# Refining an antibody against a DUF3795 protein

The target is a DUF3795 domain-containing protein from Bacillota: MKMPEKMEATMIAPCGVNCLACSAHVSNKKPCPGCRAPIEEITRKGCQNCANKQCAFEQGFQWCFQCSRFPCTRIKRLDQRYRQNYNVNLIQNGSDAKNDMDAFLQVQREFFACRSCGGIIDQHHQKCSECG

The starting antibody Fv (each chain numbered sequentially; H: marks heavy, L: light, and target residues have no prefix): VH: DVQLQESGPSLVKPSQTLSLTCSVTGDSITRGLWSWIRKFPGNRLEYMGYVASNGLTGYNPSLKSRISITRDTSKNQYYLDLNSVTTEDTATYYCANVAKGYWGQGTLVTVSA VL: DIVLTQSPATLSVTPGNSVSLSCRASQSVSDILHWYQQKSHESPRLLIKFAKKLVSGIPSRFSGSGSGTDFTLSINSVETEDFGMYFCQQFLLEPLTFGGGTKLEIK

Modelled complex:
Amino acid sequence: MKMPEKMEATMIAPCGVNCLACSAHVSNKKPCPGCRAPIEEITRKGCQNCANKQCAFEQGFQWCFQCSRFPCTRIKRLDQRYRQNYNVNLIQNGSDAKNDMDAFLQVQREFFACRSCGGIIDQHHQKCSECG
Amino acid sequence: DVQLQESGPSLVKPSQTLSLTCSVTGDSITRGLWSWIRKFPGNRLEYMGYVASNGLTGYNPSLKSRISITRDTSKNQYYLDLNSVTTEDTATYYCANVAKGYWGQGTLVTVSA
Amino acid sequence: DIVLTQSPATLSVTPGNSVSLSCRASQSVSDILHWYQQKSHESPRLLIKFAKKLVSGIPSRFSGSGSGTDFTLSINSVETEDFGMYFCQQFLLEPLTFGGGTKLEIK
């Protein structure tokens, strides 16, 4: 899957995960539309029932970093898993997005763009979704 | 019971700063997004901006050079300052937590010489 | 900015009849759209969250449908207390925006 010209903020989950670089988006025959899509369009049950998304939306937040408790225990646990397994720092993502969303999106686009072919690097497999 | 109450002047002269207070009881402004919204004559609503539970602000770009939203968590109050007002800023001003459906009663502010 | 266009601007109805109010977005807002009622001299009252979720305390004659760009608020068997203004509002992208409203009035 090729990296789009402009990365949209709607592909960043409330918890800081980049849904554009998610395996369910880049590697599935039916790409995941991101966790902000209508629940019936989200194919992964874990994302349909995501506690982090539900918490943010019930408090009226678009993002977990709008919460006074950020980073909370639930976010710290998810961040630890992402740092250990995928070399992705979700707490830093939240902090960077809080500071400047447009700059954060540009950095995310550059970070996940394959230098060889311009494909999207699958964050979960750490390889280009287009060329391998 | 959650209650929001706007307070401030009902009449402001052009070029002055419109300053309003929202007093919140029954919930903490350290939870959720706390917003200012105005309703113009003719029933058009405009979302002006917010202060988040952690103090982060977001403003409508149409107002960004003139608007400031601040808060005092010890008083459970948040504030609107709108600079350099004109007669086109005449509106009913609401404080609100839109996602939870909490709205103040609204206060009419008239901008007139 | 995401523009929300509501139609009709005014809807006249005899109590007991059912109505549908339309809200169309200039781009997809997913299902992240809310519906409000505002009666004269009152603050807005939240009716429907996330396009379809009826708020606690709101009569079951109100319902919402749609996703993406086309949304509908339906009122089964309109009652006299239902007359007033109805607004849709999106919460997907900043700045948050409201529709221009539909006035529901007695025929």

All structures and outcomes here are computed predictions, not measurements.

## Candidate 1

Q: Do H:R31S, H:L33Q and L:F91Q together damage the interface?

A: No, they likely benefit binding greatly, and this candidate becomes the parent, the design that subsequent swaps build on and are compared with. L:F91 rests against G60, F61 and Q62, whereas glutamine hydrogen-bonds to the backbone of F57 and F61, and through its own backbone to Q62. H:Q33 keeps leucine's packing on G60 and F61 and bonds to the G60 backbone. H:31 has no steady contact either way. This target loop seems to suit polar partners, though no single swap can take the credit.

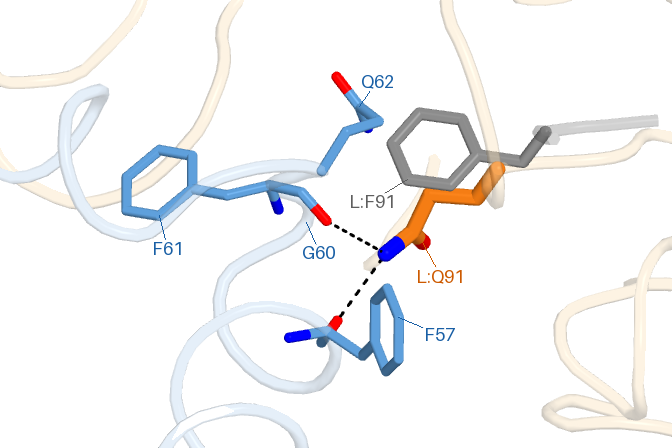
L:F91Q beside F57, G60, F61 and Q62, with the old side chain gray, the new one orange and target residues blue. Each close-up shows one of several predicted models, with close polar atoms joined by dashes; some don't hold up in repeat predictions, and the text doesn't count them.

## Candidate 2

Q: Will L:S28L and L:L96F let the binder engage the target more strongly?

A: No, less strongly by prediction, so the parent stays. L:28 still grazes P38 and L:96 still lies against Q62, but L:Q91 loses its bonds to F57 and F61 and its packing on G60. The larger ring may disturb that neighbor.

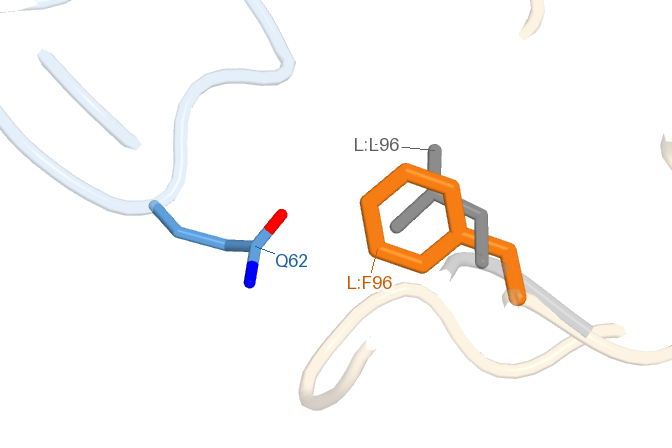
L:L96F next to Q62.

## Candidate 3

Q: With L:D31N and L:K52S, does the binder become less sticky?

A: No, it is predicted to become stickier, and both swaps carry forward. L:D31 only brushes I39, while L:K52 and both replacements lack steady contacts. Elsewhere, the H:Q33 bond to G60 and the L:K49 salt bridge with E58 disappear, so the contacts do not explain the gain.

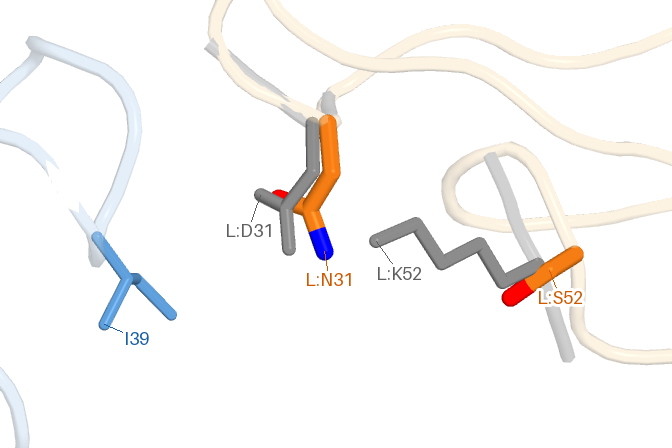
L:D31N and L:K52S, shown with I39.

## Candidate 4

Q: Would H:Y50T compromise the binder's hold?

A: Unlikely; the modelled hold stays about the same, and the parent is kept. Tyrosine hydrogen-bonds to Q66, while the shorter threonine makes no steady contact. That bond may be dispensable, or the returning salt bridge between L:K49 and E58 may offset its loss.

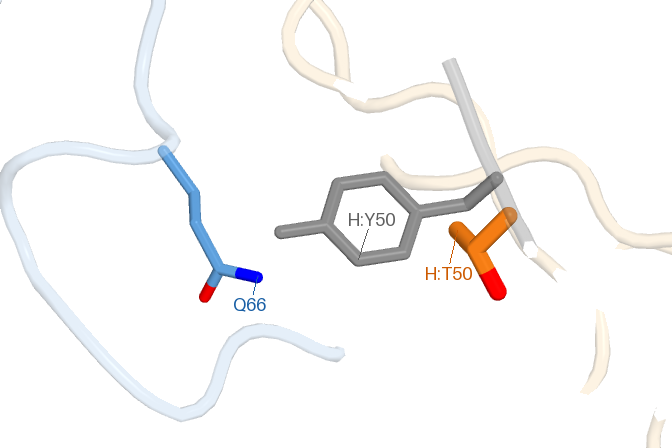
H:Y50T, shown with Q66.

## Candidate 5

Q: Do H:G32L, L:S30D and L:F50Y harm the interface?

A: Yes, predicted binding suffers badly, and the swaps are dropped. In the parent, H:G32 grazes F61, L:S30 hydrogen-bonds to the A37 backbone, and L:F50 sits against F57 and E58. The candidate cannot be placed reliably, so its contacts are unknown. Each swap adds bulk, making crowding plausible, but none can be singled out.

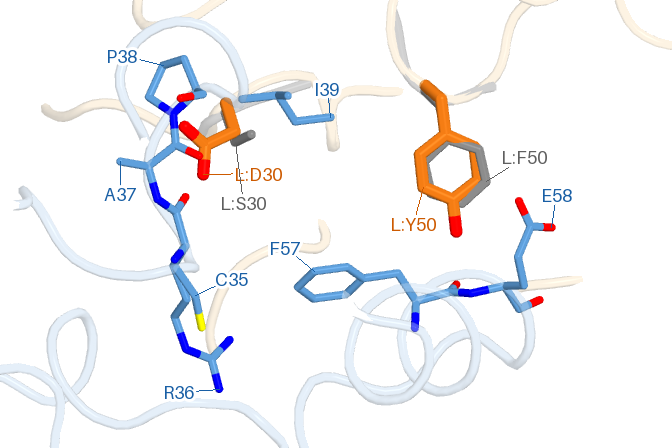
L:S30D and L:F50Y laid onto the parent's pose, with C35 to I39, F57 and E58.

## Candidate 6

Q: Will L:S30I and L:L93E strengthen engagement?

A: No, it is expected to be far weaker, so the parent remains. Isoleucine lacks the hydroxyl that L:S30 offers A37, and glutamate puts a charge where L:L93 nestles against A9, T10 and R36. Either could hurt, but with no trustworthy model of the complex, the cause stays open.

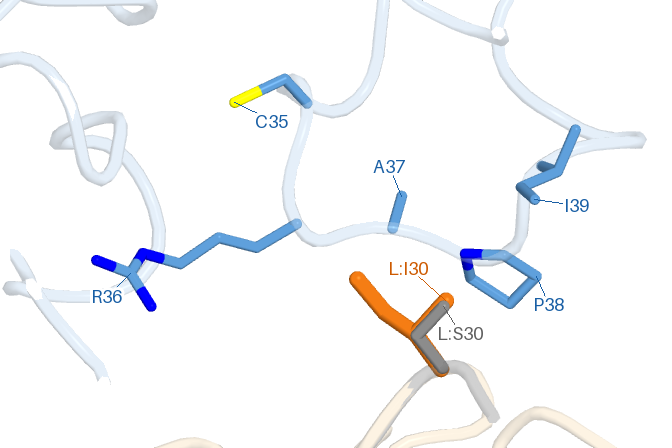
L:S30I laid onto the parent's pose, beside C35 to I39.

## Candidate 7

Q: Do L:V29I and L:S30T make the binder less sticky?

A: Yes, far less sticky in the prediction, and neither is kept. L:29 has no steady contact before or after. At L:30, threonine bonds to the backbone of R36 instead of A37 and presses against both. Its extra methyl group may fit poorly beside this loop, although L:V29I could also reshape the binder's own loop.

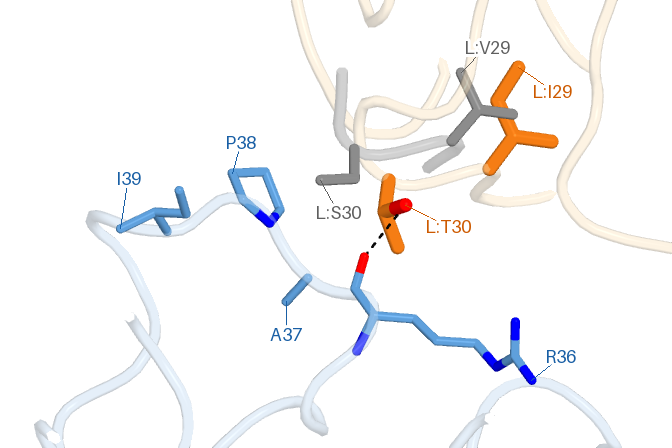
L:S30T and L:V29I, shown with R36 to I39.

## Candidate 8

Q: Would L:F50M and L:L93M loosen the hold?

A: Yes, the computed hold loosens, and the parent stands. L:M50 keeps phenylalanine's contact with F57 but loses E58, while L:M93 touches A9, T10 and R36 just as leucine does. Flexible methionines may pack less snugly, but the two effects cannot be separated.

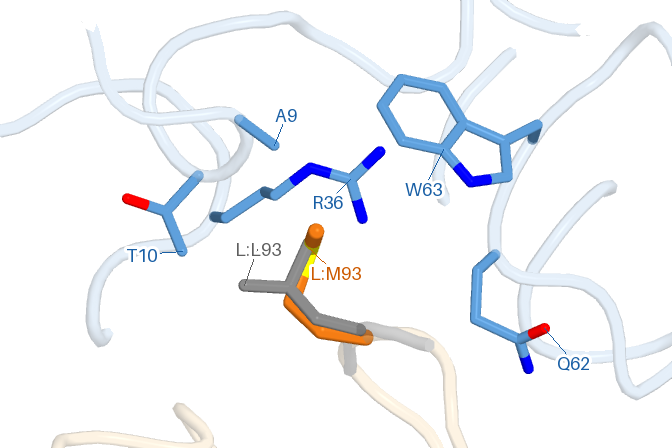
L:L93M with A9, T10, R36, Q62 and W63.

## Candidate 9

Q: Does L:S30R damage the interface?

A: Yes, binding is predicted to suffer greatly, so the swap is discarded. Serine's bond to A37 gives way to a long side chain lying across R36, A37, I39 and F57, with its positive charge near the target's K53. L:Q91 also trades its bonds to F57 and F61 for one to G60. Bulk and repulsion probably outweigh the added packing.

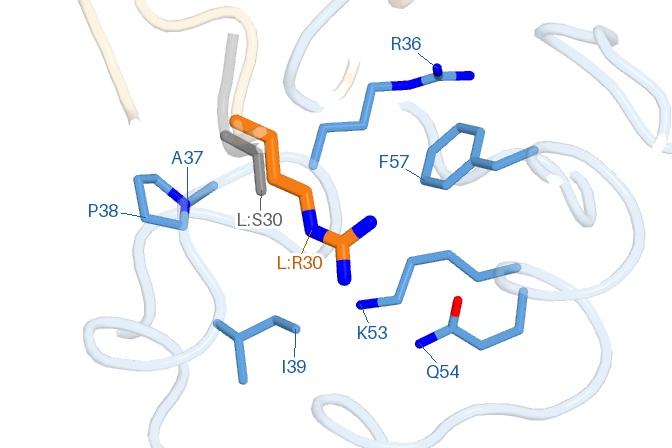
L:S30R with R36 to I39, K53, Q54 and F57.

## Candidate 10

Q: Will H:S53D let the binder engage more strongly?

A: No, about as strongly in the model, and the parent is unchanged. Aspartate preserves serine's bond to the S68 backbone, adds one to its side chain, and leans on C67 and S68. The cost of stripping water from a charged group may cancel these gains.

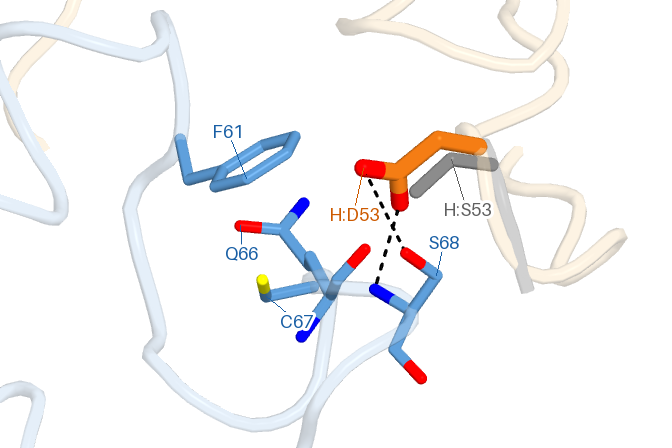
H:S53D with F61, Q66, C67 and S68.

## Candidate 11

Q: With L:S30G, does the binder lose stickiness?

A: No, it is predicted to be stickier, and this becomes the parent. Glycine gives up serine's bond to A37 and only skims R36, A37 and P38. Meanwhile L:N31 gains a bond to the I39 backbone, H:Q33 settles against G60, and H:N54 bonds backbone to backbone with Q66. Removing the side chain may let the binder seat better, which fits the poor showing of every candidate with a larger residue here.

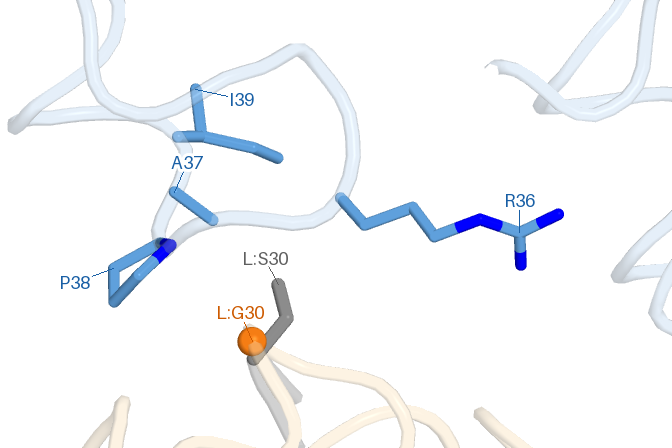
L:S30G beside R36 to I39.

## Candidate 12

Q: Would H:Q33L and L:E94S compromise the hold?

A: Yes, the predicted hold weakens sharply, and the parent is retained. Leucine keeps glutamine's contact with F61 but loses G60, while L:94 goes from packing against Q62 to hydrogen-bonding with it. H:A52 and H:N54 both lose contacts with Q66. The heavy chain appears to sit less well, though either swap could be responsible.

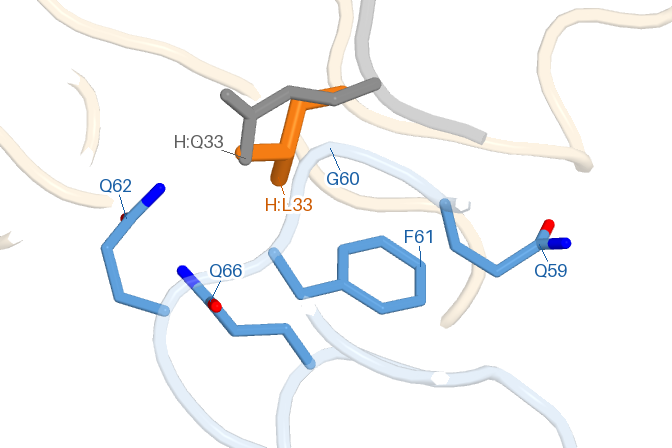
H:Q33L with Q59 to Q62 and Q66.

## Candidate 13

Q: Do H:A52G, H:N54W and L:Q91F hurt the interface?

A: Yes, modelled binding suffers heavily, and none carries forward. H:G52 loses alanine's contact with Q66. Tryptophan rests on S68 and K98, giving up H:N54's bonds to the F65 and Q66 backbone. L:F91 still contacts G60 and Q62 but cannot make glutamine's bond to F57. Lost backbone bonds are a plausible cause, without pointing to one swap.

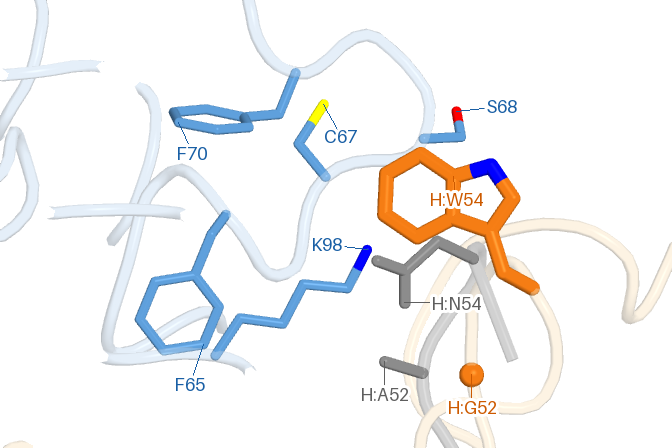
H:N54W and H:A52G with F65, C67, S68, F70 and K98, the parent laid onto the candidate's pose.

## Candidate 14

Q: Will L:F50I give stronger engagement?

A: No, it is expected to be about as strong, so the parent stays. Phenylalanine lies against F57 and E58, whereas isoleucine merely brushes E58. The ring seems dispensable here, perhaps because other contacts adjust: H:Q33 gains a bond to Q62, and L:Q91 switches its bond from F57 to G60.

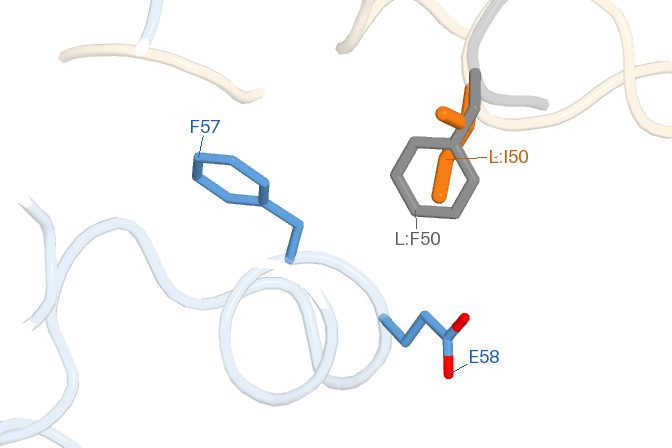
L:F50I with F57 and E58.

## What this target wants

Candidate 11 is the best overall and is predicted to bind far better than the start. It carries H:R31S, H:L33Q, L:S30G, L:D31N, L:K52S and L:F91Q.

Its sequence: VH: DVQLQESGPSLVKPSQTLSLTCSVTGDSITSGQWSWIRKFPGNRLEYMGYVASNGLTGYNPSLKSRISITRDTSKNQYYLDLNSVTTEDTATYYCANVAKGYWGQGTLVTVSA VL: DIVLTQSPATLSVTPGNSVSLSCRASQSVGNILHWYQQKSHESPRLLIKFASKLVSGIPSRFSGSGSGTDFTLSINSVETEDFGMYFCQQQLLEPLTFGGGTKLEIK

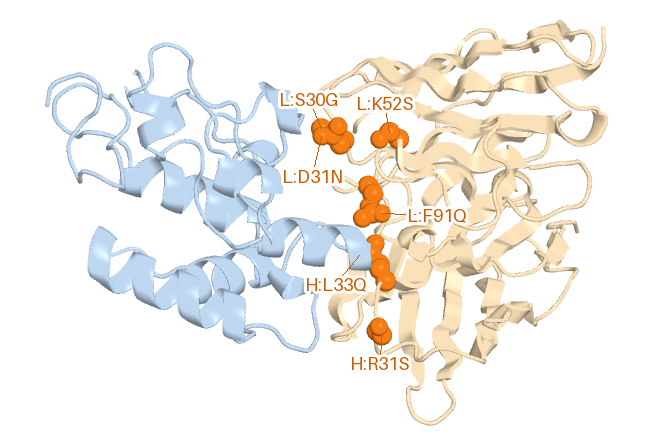
The final complex, with the target pale blue, the binder pale orange and side chains that differ from the start as orange spheres.

The predictions favor small or medium polar side chains that reach the target's backbone: L:Q91 at F57, L:N31 at I39, and H:S53 and H:N54 along F65 to S68. They also favor H:Q33 against G60 and F61. Support for these amides comes from contacts and combined swaps, so their individual shares are uncertain.

Around them, nonpolar residues supply packing: L:I32 and L:L92 on F57, L:L93 on T10 and R36, H:A52 on Q66, and H:L56 on F65 and K98. L:K49 and L:K53 form salt bridges with E58. There is latitude at H:50, H:53 and L:50, which tolerate threonine, aspartate and isoleucine respectively.

The clearest predicted preference is for glycine at L:30, facing R36 to P38. The predictions argue against bulk or charge there, and against trading backbone hydrogen bonds at H:54 and L:91 for large aromatic rings.